Target, a cupin domain-containing protein from Jatrophihabitans: MRIIHGSGMSTIMASPANFTGRVWRTDYLQPPDLDHLAGSKFLYEPGARSFWHMHEREQAIVGVYGNGLVSWEGLQVPAELRAGDWWHVEPGVPHWHGASPTSAFAHLAVTAGGPTIWLHEVSESDYRASPPTGHDADSPA
Starting binder, a nanobody: QVQLVESGGALVQPGGSLRLSCAASGFTVSSYPMGWYRQAPGKEREWVAGMLQDPSLTSYEDSVKGRFTISRDDARNTVYLQMNSLKPEDTAVYYCNVDMEGDYWGQGTQVTVSS

Here is the predicted structure of the unmutated complex.
């Protein structure tokens, strides 16, 4: 059992291979293998976001600062994740997360283990998707 | 135990080629994002190339596109960086990287491009 002090941890730029824009990560829990919890903090500059990805096991994402955008397979437009919000990410569901186009966002990520499977970049059109116009009436959603 | 050992760095003339190798142990290279970074004297470490679990999903820093190629040999558990048309500005220590919910690094291999 141990306490990990954030002030002793390095923050590095996340790889452009699986993040768009400037994203900074600090890894607090780096397990010796993927049978244990992994825990990190991510800070997104405006417009920055992860690629599409999924996890073998469950993940919790907790908003820390600002307003974030999140999405998953089947969702037509990004949902908002704010500071203090908790997002339970189910295993095997492709998803992404990031900052809005105009403001920064930070979140914690705690993953129950297993590898993260990275897919492809989130296109500008998917990132900026608007609410669907599937209602034929003049009523906005 | 995760270990990454880079090799293949050398002194080469401008226009030359090198192939860097990253031998991995303690994990399977095809299961994680792999990458190459470099650090020139007096500069911060910068990303050069990456490969996702799908080996067709590769990406490169703009100044190396068309000259560098990342690849992987799953049977040898090894990642490569083929570096062609080398320029003096490519001079740096090159680091292999794996992303396992956090970054793990090798000790680096020195590449020097000088006439």
């Amino acid at each position: 059992m141990r306490i990990i002090h954030g002030s002793g941890m390095s923050t590095i730029m996340a790889s452009p291979a699986n993040f768009t824009g400037r994203v900074w990560r600090t890894d607090y829990l780096q397990p010796p293998d993927l049978d244990h919890l992994a825990g990190s903090k991510f800070l997104y500059e405006p417009g920055a976001r992860s690629f599409w990805h999924m996890h073998e096991r469950e993940q919790a994402i907790v908003g820390v600062y600002g307003n974030g955008l999140v999405s998953w397979e089947g969702l037509q437009v990004p949902a908002e994740l704010r500071a203090g919000d908790w997002w339970h990410v189910e295993p095997g569901v492709p998803h992404w997360h990031g900052a809005s186009p105009t403001s920064a966002f930070a979140h914690l990520a705690v993953t129950a283990g297993g590898p993260t499977i990275w897919l492809h970049e989130v296109s500008e059109s998917d990132y900026r998707a608007s609410p669907p116009t599937g209602h034929d009436a003049d009523s906005p959603a | 135990q995760v270990q990454l050992v880079e090799s293949g760095g050398a002194l080469v003339q401008p226009g030359g080629s090198l192939r860097l190798s990253c031998a991995a142990s303690g994990f399977t290279v095809s299961s994680y994002p792999m990458g190459w970074y470099r650090q020139a004297p007096g500069k911060e470490r910068e990303w050069v190339a990456g490969m996702l679990q799908d080996p067709s999903l590769t990406s490169y820093e703009d100044s190396v596109k068309g000259r560098f190629t990342i690849s992987r040999d799953d049977a040898r558990n090894t990642v490569y960086l083929q570096m062609n048309s080398l320029k003096p500005e490519d001079t740096a220590v090159y680091y292999c990287n794996v992303d396992m919910e956090g970054d793990y690094w090798g000790q680096g291999t020195q590449v020097t491009v000088s006439s």

Both chains are numbered sequentially from the first residue shown. Everything below, structures and outcomes alike, comes from computer prediction and not from experiment, so whether any of these designs really binds is unknown.

The nanobody sits on a patch of the target built from strand residues R25, D27, A38 and T116 to H120, and from loop residues including P16, A17, N18, P31, L34, F51 and P115. The patch is largely greasy, with a charged corner at R25 and D27. In the starting model, Y32 and P33 of CDR1 lay on the target's L34, P115 and W118. In CDR2, L52 packed against A17, F51 and W118, L57 met L119, and Q53 hydrogen-bonded to the backbone of T116 and W118. Framework W47 covered P16 and A17. In CDR3, D99 engaged N18 and R25, while E101 packed on A38 and hydrogen-bonded to T116.

Step 1 tested S59H+D99L. S59, in CDR2, made only light contact with the target's P16 and A17; D99, in CDR3, hydrogen-bonded to N18 and formed a salt bridge with R25. The pair scored far below the starting design, which stayed the running best. Neither new side chain was placed reliably in the model. A likely factor is that leucine has no charge or polar group to offer N18 and R25, though the share owed to S59H is unknown.

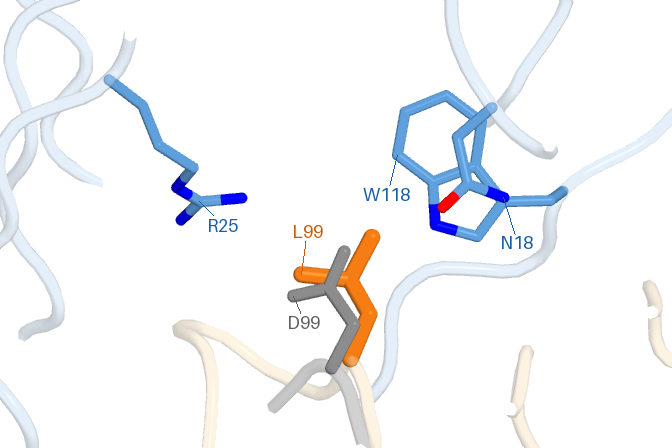
Close-up of D99L, with the old side chain in gray, the new one in orange and the target's N18, R25 and W118 in blue. Here and below, any dashes link polar atoms that lie close in one sampled model; the text follows the consensus of the predictions, so the two can differ.

Step 2 tested Y32S+L57I. Y32 in CDR1 packed on the target's L34 and P115, and L57 in CDR2 packed on L119. The predicted effect was neutral: the pair scored about level with the running best, which was kept. S32 held no lasting contact, and I57 only grazed L119. The lost packing would suggest a penalty, so the contacts do not explain the tie.

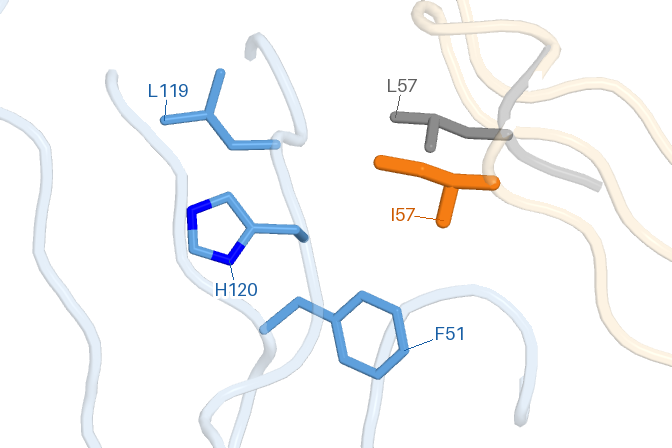
Close-up of L57I beside the target's F51, L119 and H120.

Step 3 tested S31V+L52I. S31 in CDR1 lightly touched the target's P115, whereas L52 in CDR2 was buried against A17, F51 and W118. This version was inferior by the score, and the running best did not change. The model gave no trustworthy position for either new residue. Isoleucine is as greasy as leucine but branches differently, so a poorer fit at 52 is one plausible reason.

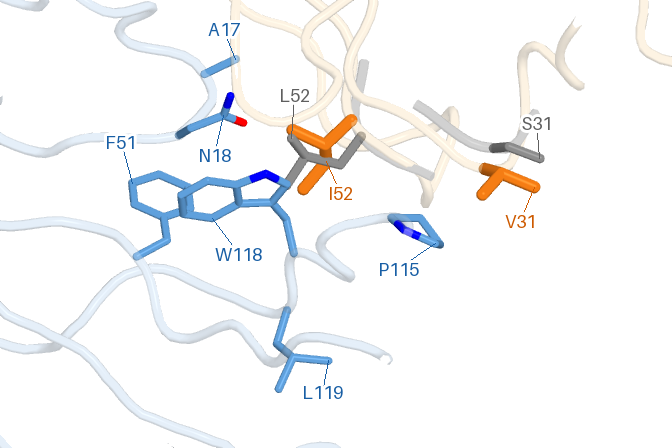
Close-up of L52I and S31V, with the target's A17, N18, F51, P115, W118 and L119.

Step 4 tested Y32K+G50F. Y32 still packed on the target's L34 and P115, and G50, in CDR2, brushed A17. The combination is predicted to be strongly damaging, and it was dropped. Neither replacement settled into a dependable pose. Phenylalanine adds a large ring where glycine had no side chain, so crowding near A17 may have contributed, as may the loss of the tyrosine ring.

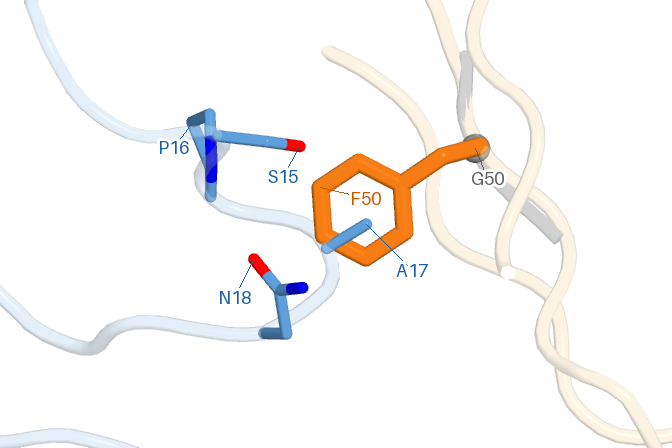
Close-up of G50F, laid onto the earlier design's pose, near the target's S15, P16, A17 and N18.

Step 5 tested S31R+D99W. As before, S31 touched P115 lightly, and D99 bonded to N18 and R25 of the target. The pair is predicted to be advantageous; it scored above the running best and replaced it. R31 now formed a salt bridge with the target's E56, while W99 packed on R25 and F42 and hydrogen-bonded to D27. The new contacts probably outweighed those lost with D99, but the two changes were not separated.

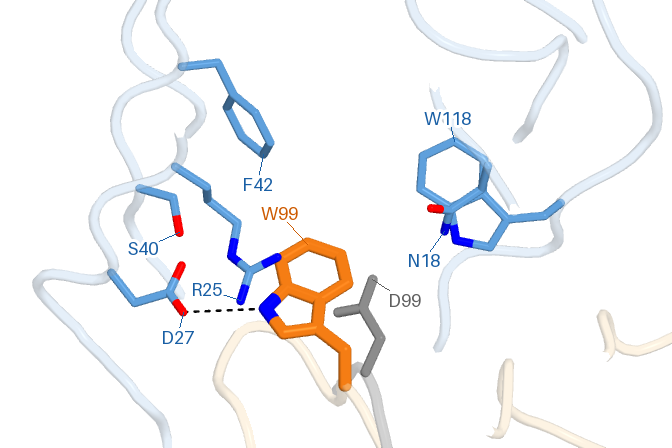
Close-up of D99W, with the target's N18, R25, D27, S40, F42 and W118.

Step 6 tested M100Y+D103F, both in CDR3. M100 made slight contact with the target's P31. D103 formed a salt bridge with R25, although it also lay near D27, which carries the same negative charge. The predicted effect was strongly negative, and the design from step 5 remained the running best. No reliable pose emerged for either aromatic residue. Phenylalanine cannot pair with the charge on R25, which may be part of the cause.

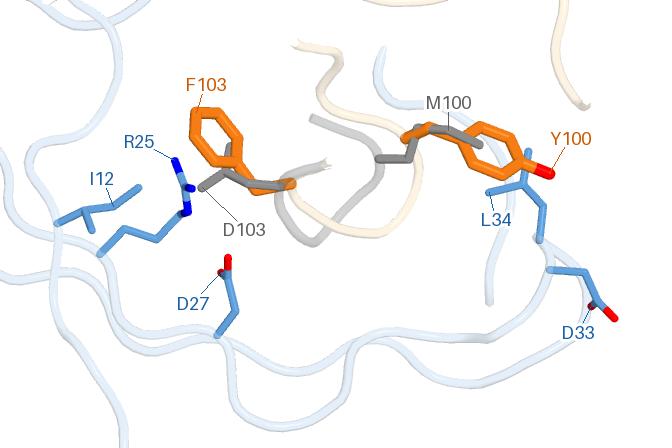
Close-up of D103F and M100Y, laid onto the earlier design's pose, with the target's I12, R25, D27, D33 and L34.

Step 7 tested G50I+L52M, two neighbors in CDR2. G50 skimmed the target's A17, and L52 packed on A17 and W118. By the score this was far inferior to the running best, which stood. The model was unsure where both new side chains would go. Isoleucine needs room that glycine did not, and that could have disturbed the close packing here.

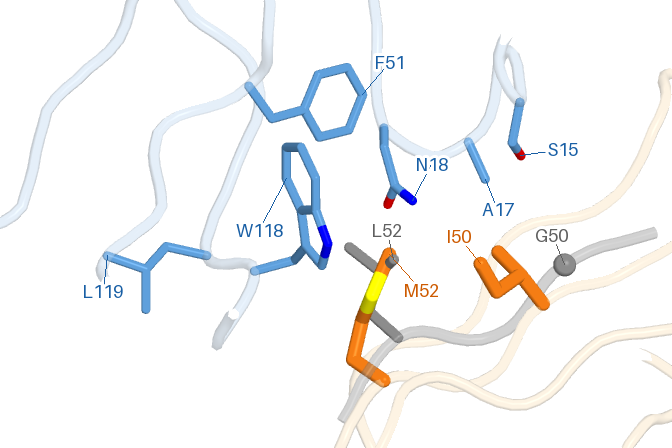
Close-up of L52M and G50I, with the target's S15, A17, N18, F51, W118 and L119.

Step 8 tested E101S+D103R in CDR3. E101 packed on the target's P31 and A38 and hydrogen-bonded to T116; D103 held its salt bridge with R25. The pair scored far below the running best and was not carried forward. Both new residues lacked a confident placement. Arginine at 103 would bring positive charge toward the positive R25, a likely source of repulsion, but the shortened side chain at 101 could matter too.

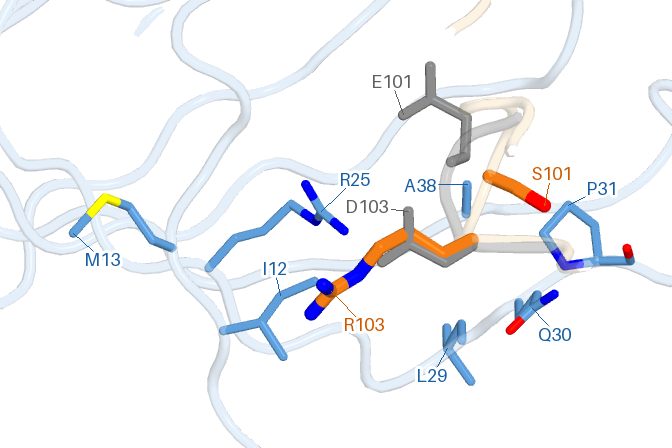
Close-up of E101S and D103R, laid onto the earlier design's pose, with the target's I12, M13, R25, L29, Q30, P31 and A38.

Step 9 tested L52V+W99Q. L52 packed on the target's A17 and W118, and W99 on R25 and F42, with a hydrogen bond to D27. The result is predicted to be highly damaging, and the running best was retained. Neither V52 nor Q99 was modelled with confidence. Valine is smaller than leucine and would fill less of the greasy contact, but this pair alone cannot show which change did the harm.

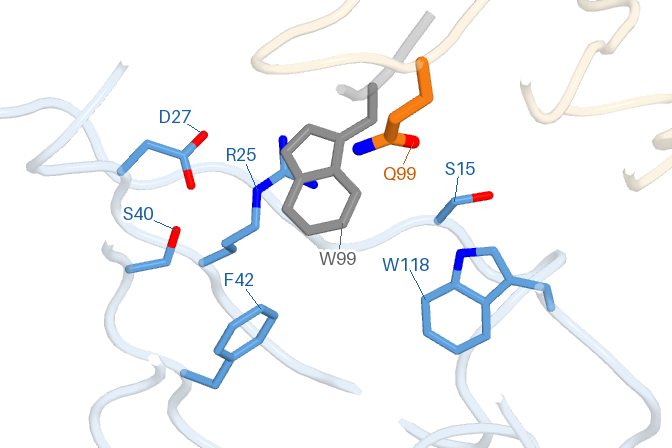
Close-up of W99Q, with the target's S15, R25, D27, S40, F42 and W118.

Step 10 tested R31G+G102D. R31 in CDR1 formed the salt bridge with the target's E56, and G102 in CDR3 lightly met D27 and Q30. This design scored far below the running best, which did not change. G31 kept no stable contact. D102 packed on Q30 and hydrogen-bonded to it, but also sat close to D27. Repulsion between those two negative charges, together with the lost salt bridge, is a reasonable explanation.

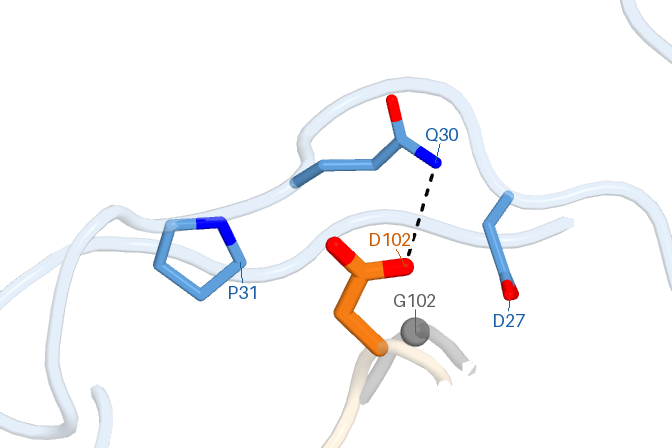
Close-up of G102D, with the target's D27, Q30 and P31.

Step 11 tested W99Q+Y104H, both in CDR3. W99 packed on the target's R25 and F42 and hydrogen-bonded to D27, while Y104 made faint contact with P31. The pair was superior by the score and became the running best. Q99 hydrogen-bonded to N18, H104 had no lasting contact, L57 packed on L119, and D103 no longer crowded D27. Relief of that like-charge contact may have helped. Since Q99 is present here, glutamine at 99 is not damaging in every setting, although Y104H could have influenced the result.

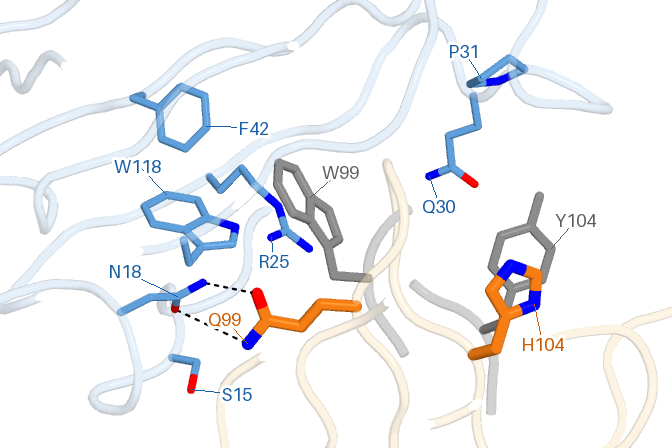
Close-up of W99Q and Y104H, with the target's S15, N18, R25, Q30, P31, F42 and W118.

Step 12 tested G50R+D103E. G50 in CDR2 just reached the target's A17, and D103 in CDR3 paired with R25. The predicted effect was strongly negative, so the design from step 11 was kept. Neither new residue had a dependable pose. Glutamate keeps the negative charge but is longer than aspartate, and arginine is far bulkier than glycine; either difference in size could be to blame.

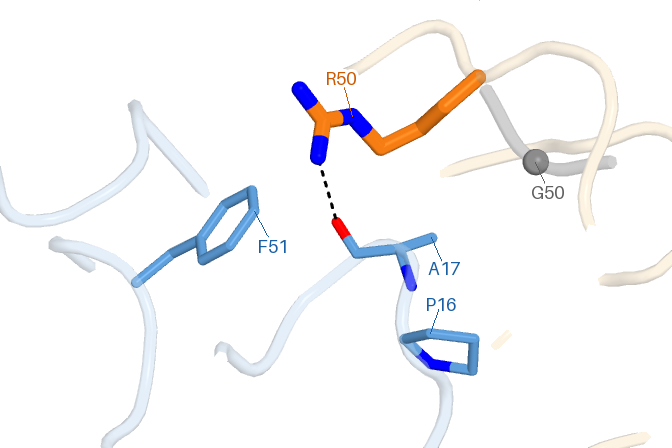
Close-up of G50R, with the target's P16, A17 and F51.

Step 13 tested L52Y+S59D in CDR2. L52 packed on the target's A17, N18, F51 and W118, and S59 lightly touched P16 and A17. The pair was far inferior by the score and was set aside. The model could not place either side chain convincingly. Tyrosine is larger than leucine and carries a polar group, so it may not suit the same greasy contact.

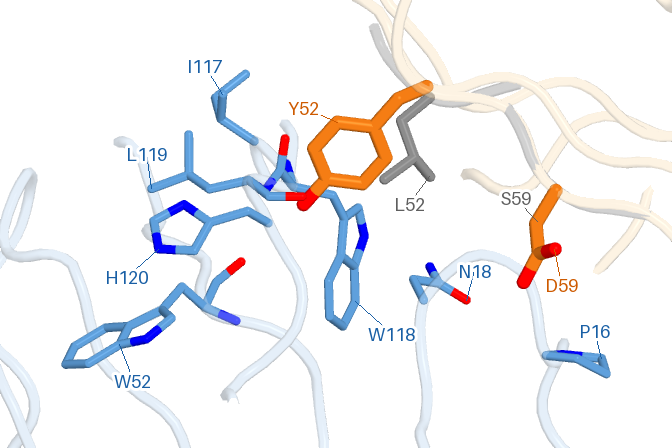
Close-up of L52Y and S59D, laid onto the earlier design's pose, with the target's P16, N18, W52, I117, W118, L119 and H120.

Step 14 tested L52I+D103S. L52 had the same four packing partners, and D103 its salt bridge with the target's R25. The combination is predicted to be severely damaging, leaving the running best in place. Both replacements were poorly defined in the model. Serine has no charge with which to pair with R25, a probable loss, while the altered shape at 52 may have added to it.

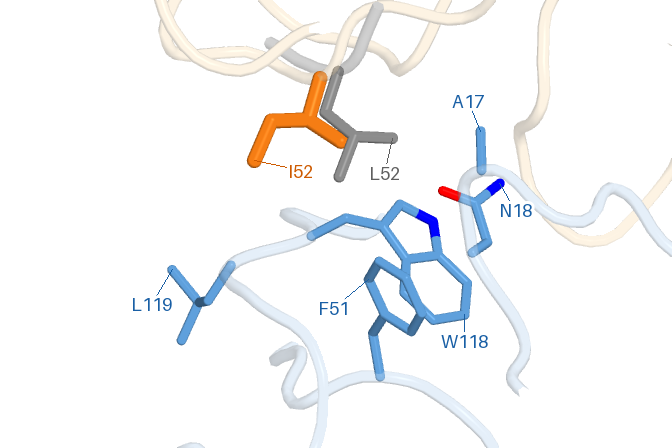
Close-up of L52I, with the target's A17, N18, F51, W118 and L119.

Step 15 tested Q99L+E101P in CDR3. Q99 hydrogen-bonded to the target's N18; E101 packed on P31 and A38 and hydrogen-bonded to T116. This version scored far below the running best and was not adopted. No firm position was found for L99 or P101. Neither new side chain can form a hydrogen bond, so both polar links were probably lost.

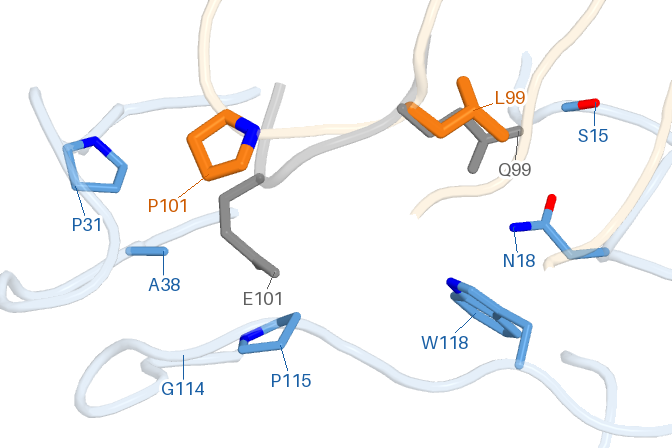
Close-up of E101P and Q99L, laid onto the earlier design's pose, with the target's S15, N18, P31, A38, G114, P115 and W118.

Step 16 tested L52V+D103K. L52 again packed on the target's A17, N18, F51 and W118, and D103 paired with R25. The predicted effect was strongly negative, and the running best stood. Neither side chain was confidently placed. Lysine would set positive charge against the positive R25, and valine would offer less greasy surface; the pair does not separate the two.

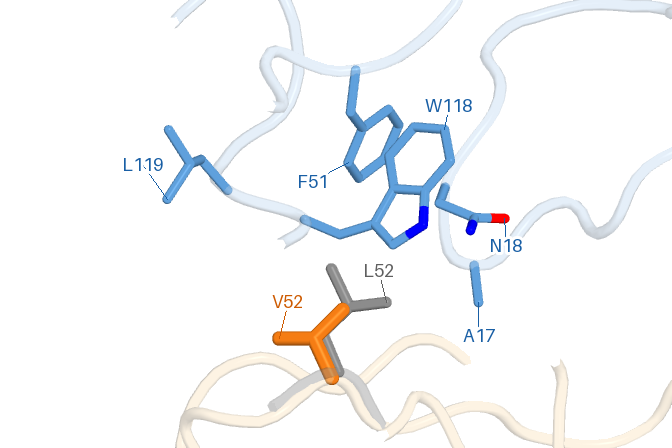
Close-up of L52V, laid onto the earlier design's pose, with the target's A17, N18, F51, W118 and L119.

The overall best was therefore the design from step 11, which differs from the start by S31R, D99Q and Y104H. It scored far above the starting design, and its modelled interface carries moderate confidence.

Final binder: QVQLVESGGALVQPGGSLRLSCAASGFTVSRYPMGWYRQAPGKEREWVAGMLQDPSLTSYEDSVKGRFTISRDDARNTVYLQMNSLKPEDTAVYYCNVQMEGDHWGQGTQVTVSS

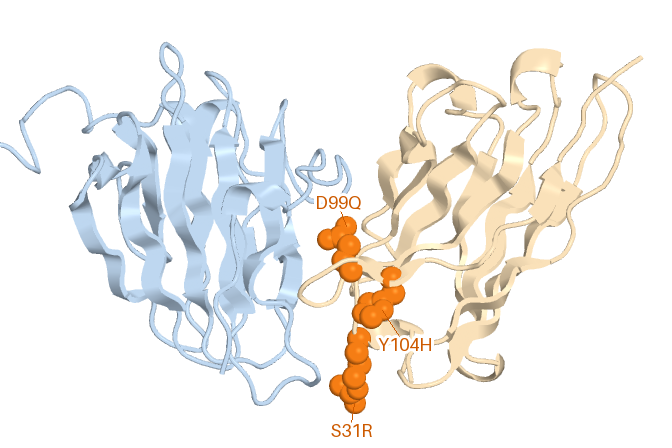
The whole final complex, with the target in pale blue, the binder in pale orange and the side chains that differ from the start as orange spheres.

The predictions favor a binder that matches a greasy surface beside a charged corner. In CDR2, leucine at 52 fills the contact with A17, N18, F51 and W118; isoleucine, valine, methionine and tyrosine all came with lower scores, though always alongside another change. Glycine at 50 is best left alone, since every larger residue tried there went with a large drop. Q53, P33 and W47 were never varied, but they keep their contacts in the final model.

In CDR3, aspartate at 103 suits R25. Aromatic, uncharged and positive replacements all accompanied large losses, and so did glutamate, so negative charge alone may not be enough. E101 links P31, A38 and T116, and neither serine nor proline appeared to replace it. Position 99 is more flexible: tryptophan and glutamine each appeared in an improved design, whereas leucine fared badly both times, which points to a side chain that can hydrogen-bond. Added negative charge near D27 is best avoided.

The evidence is thinner in CDR1. Arginine at 31 can pair with E56, but its benefit was never isolated, and the pair is not among the main contacts of the final model. Y32 and L57 may tolerate modest change, since replacing both together left the score about level. Because nearly every step joined two changes, these remain computed preferences, best tested one residue at a time.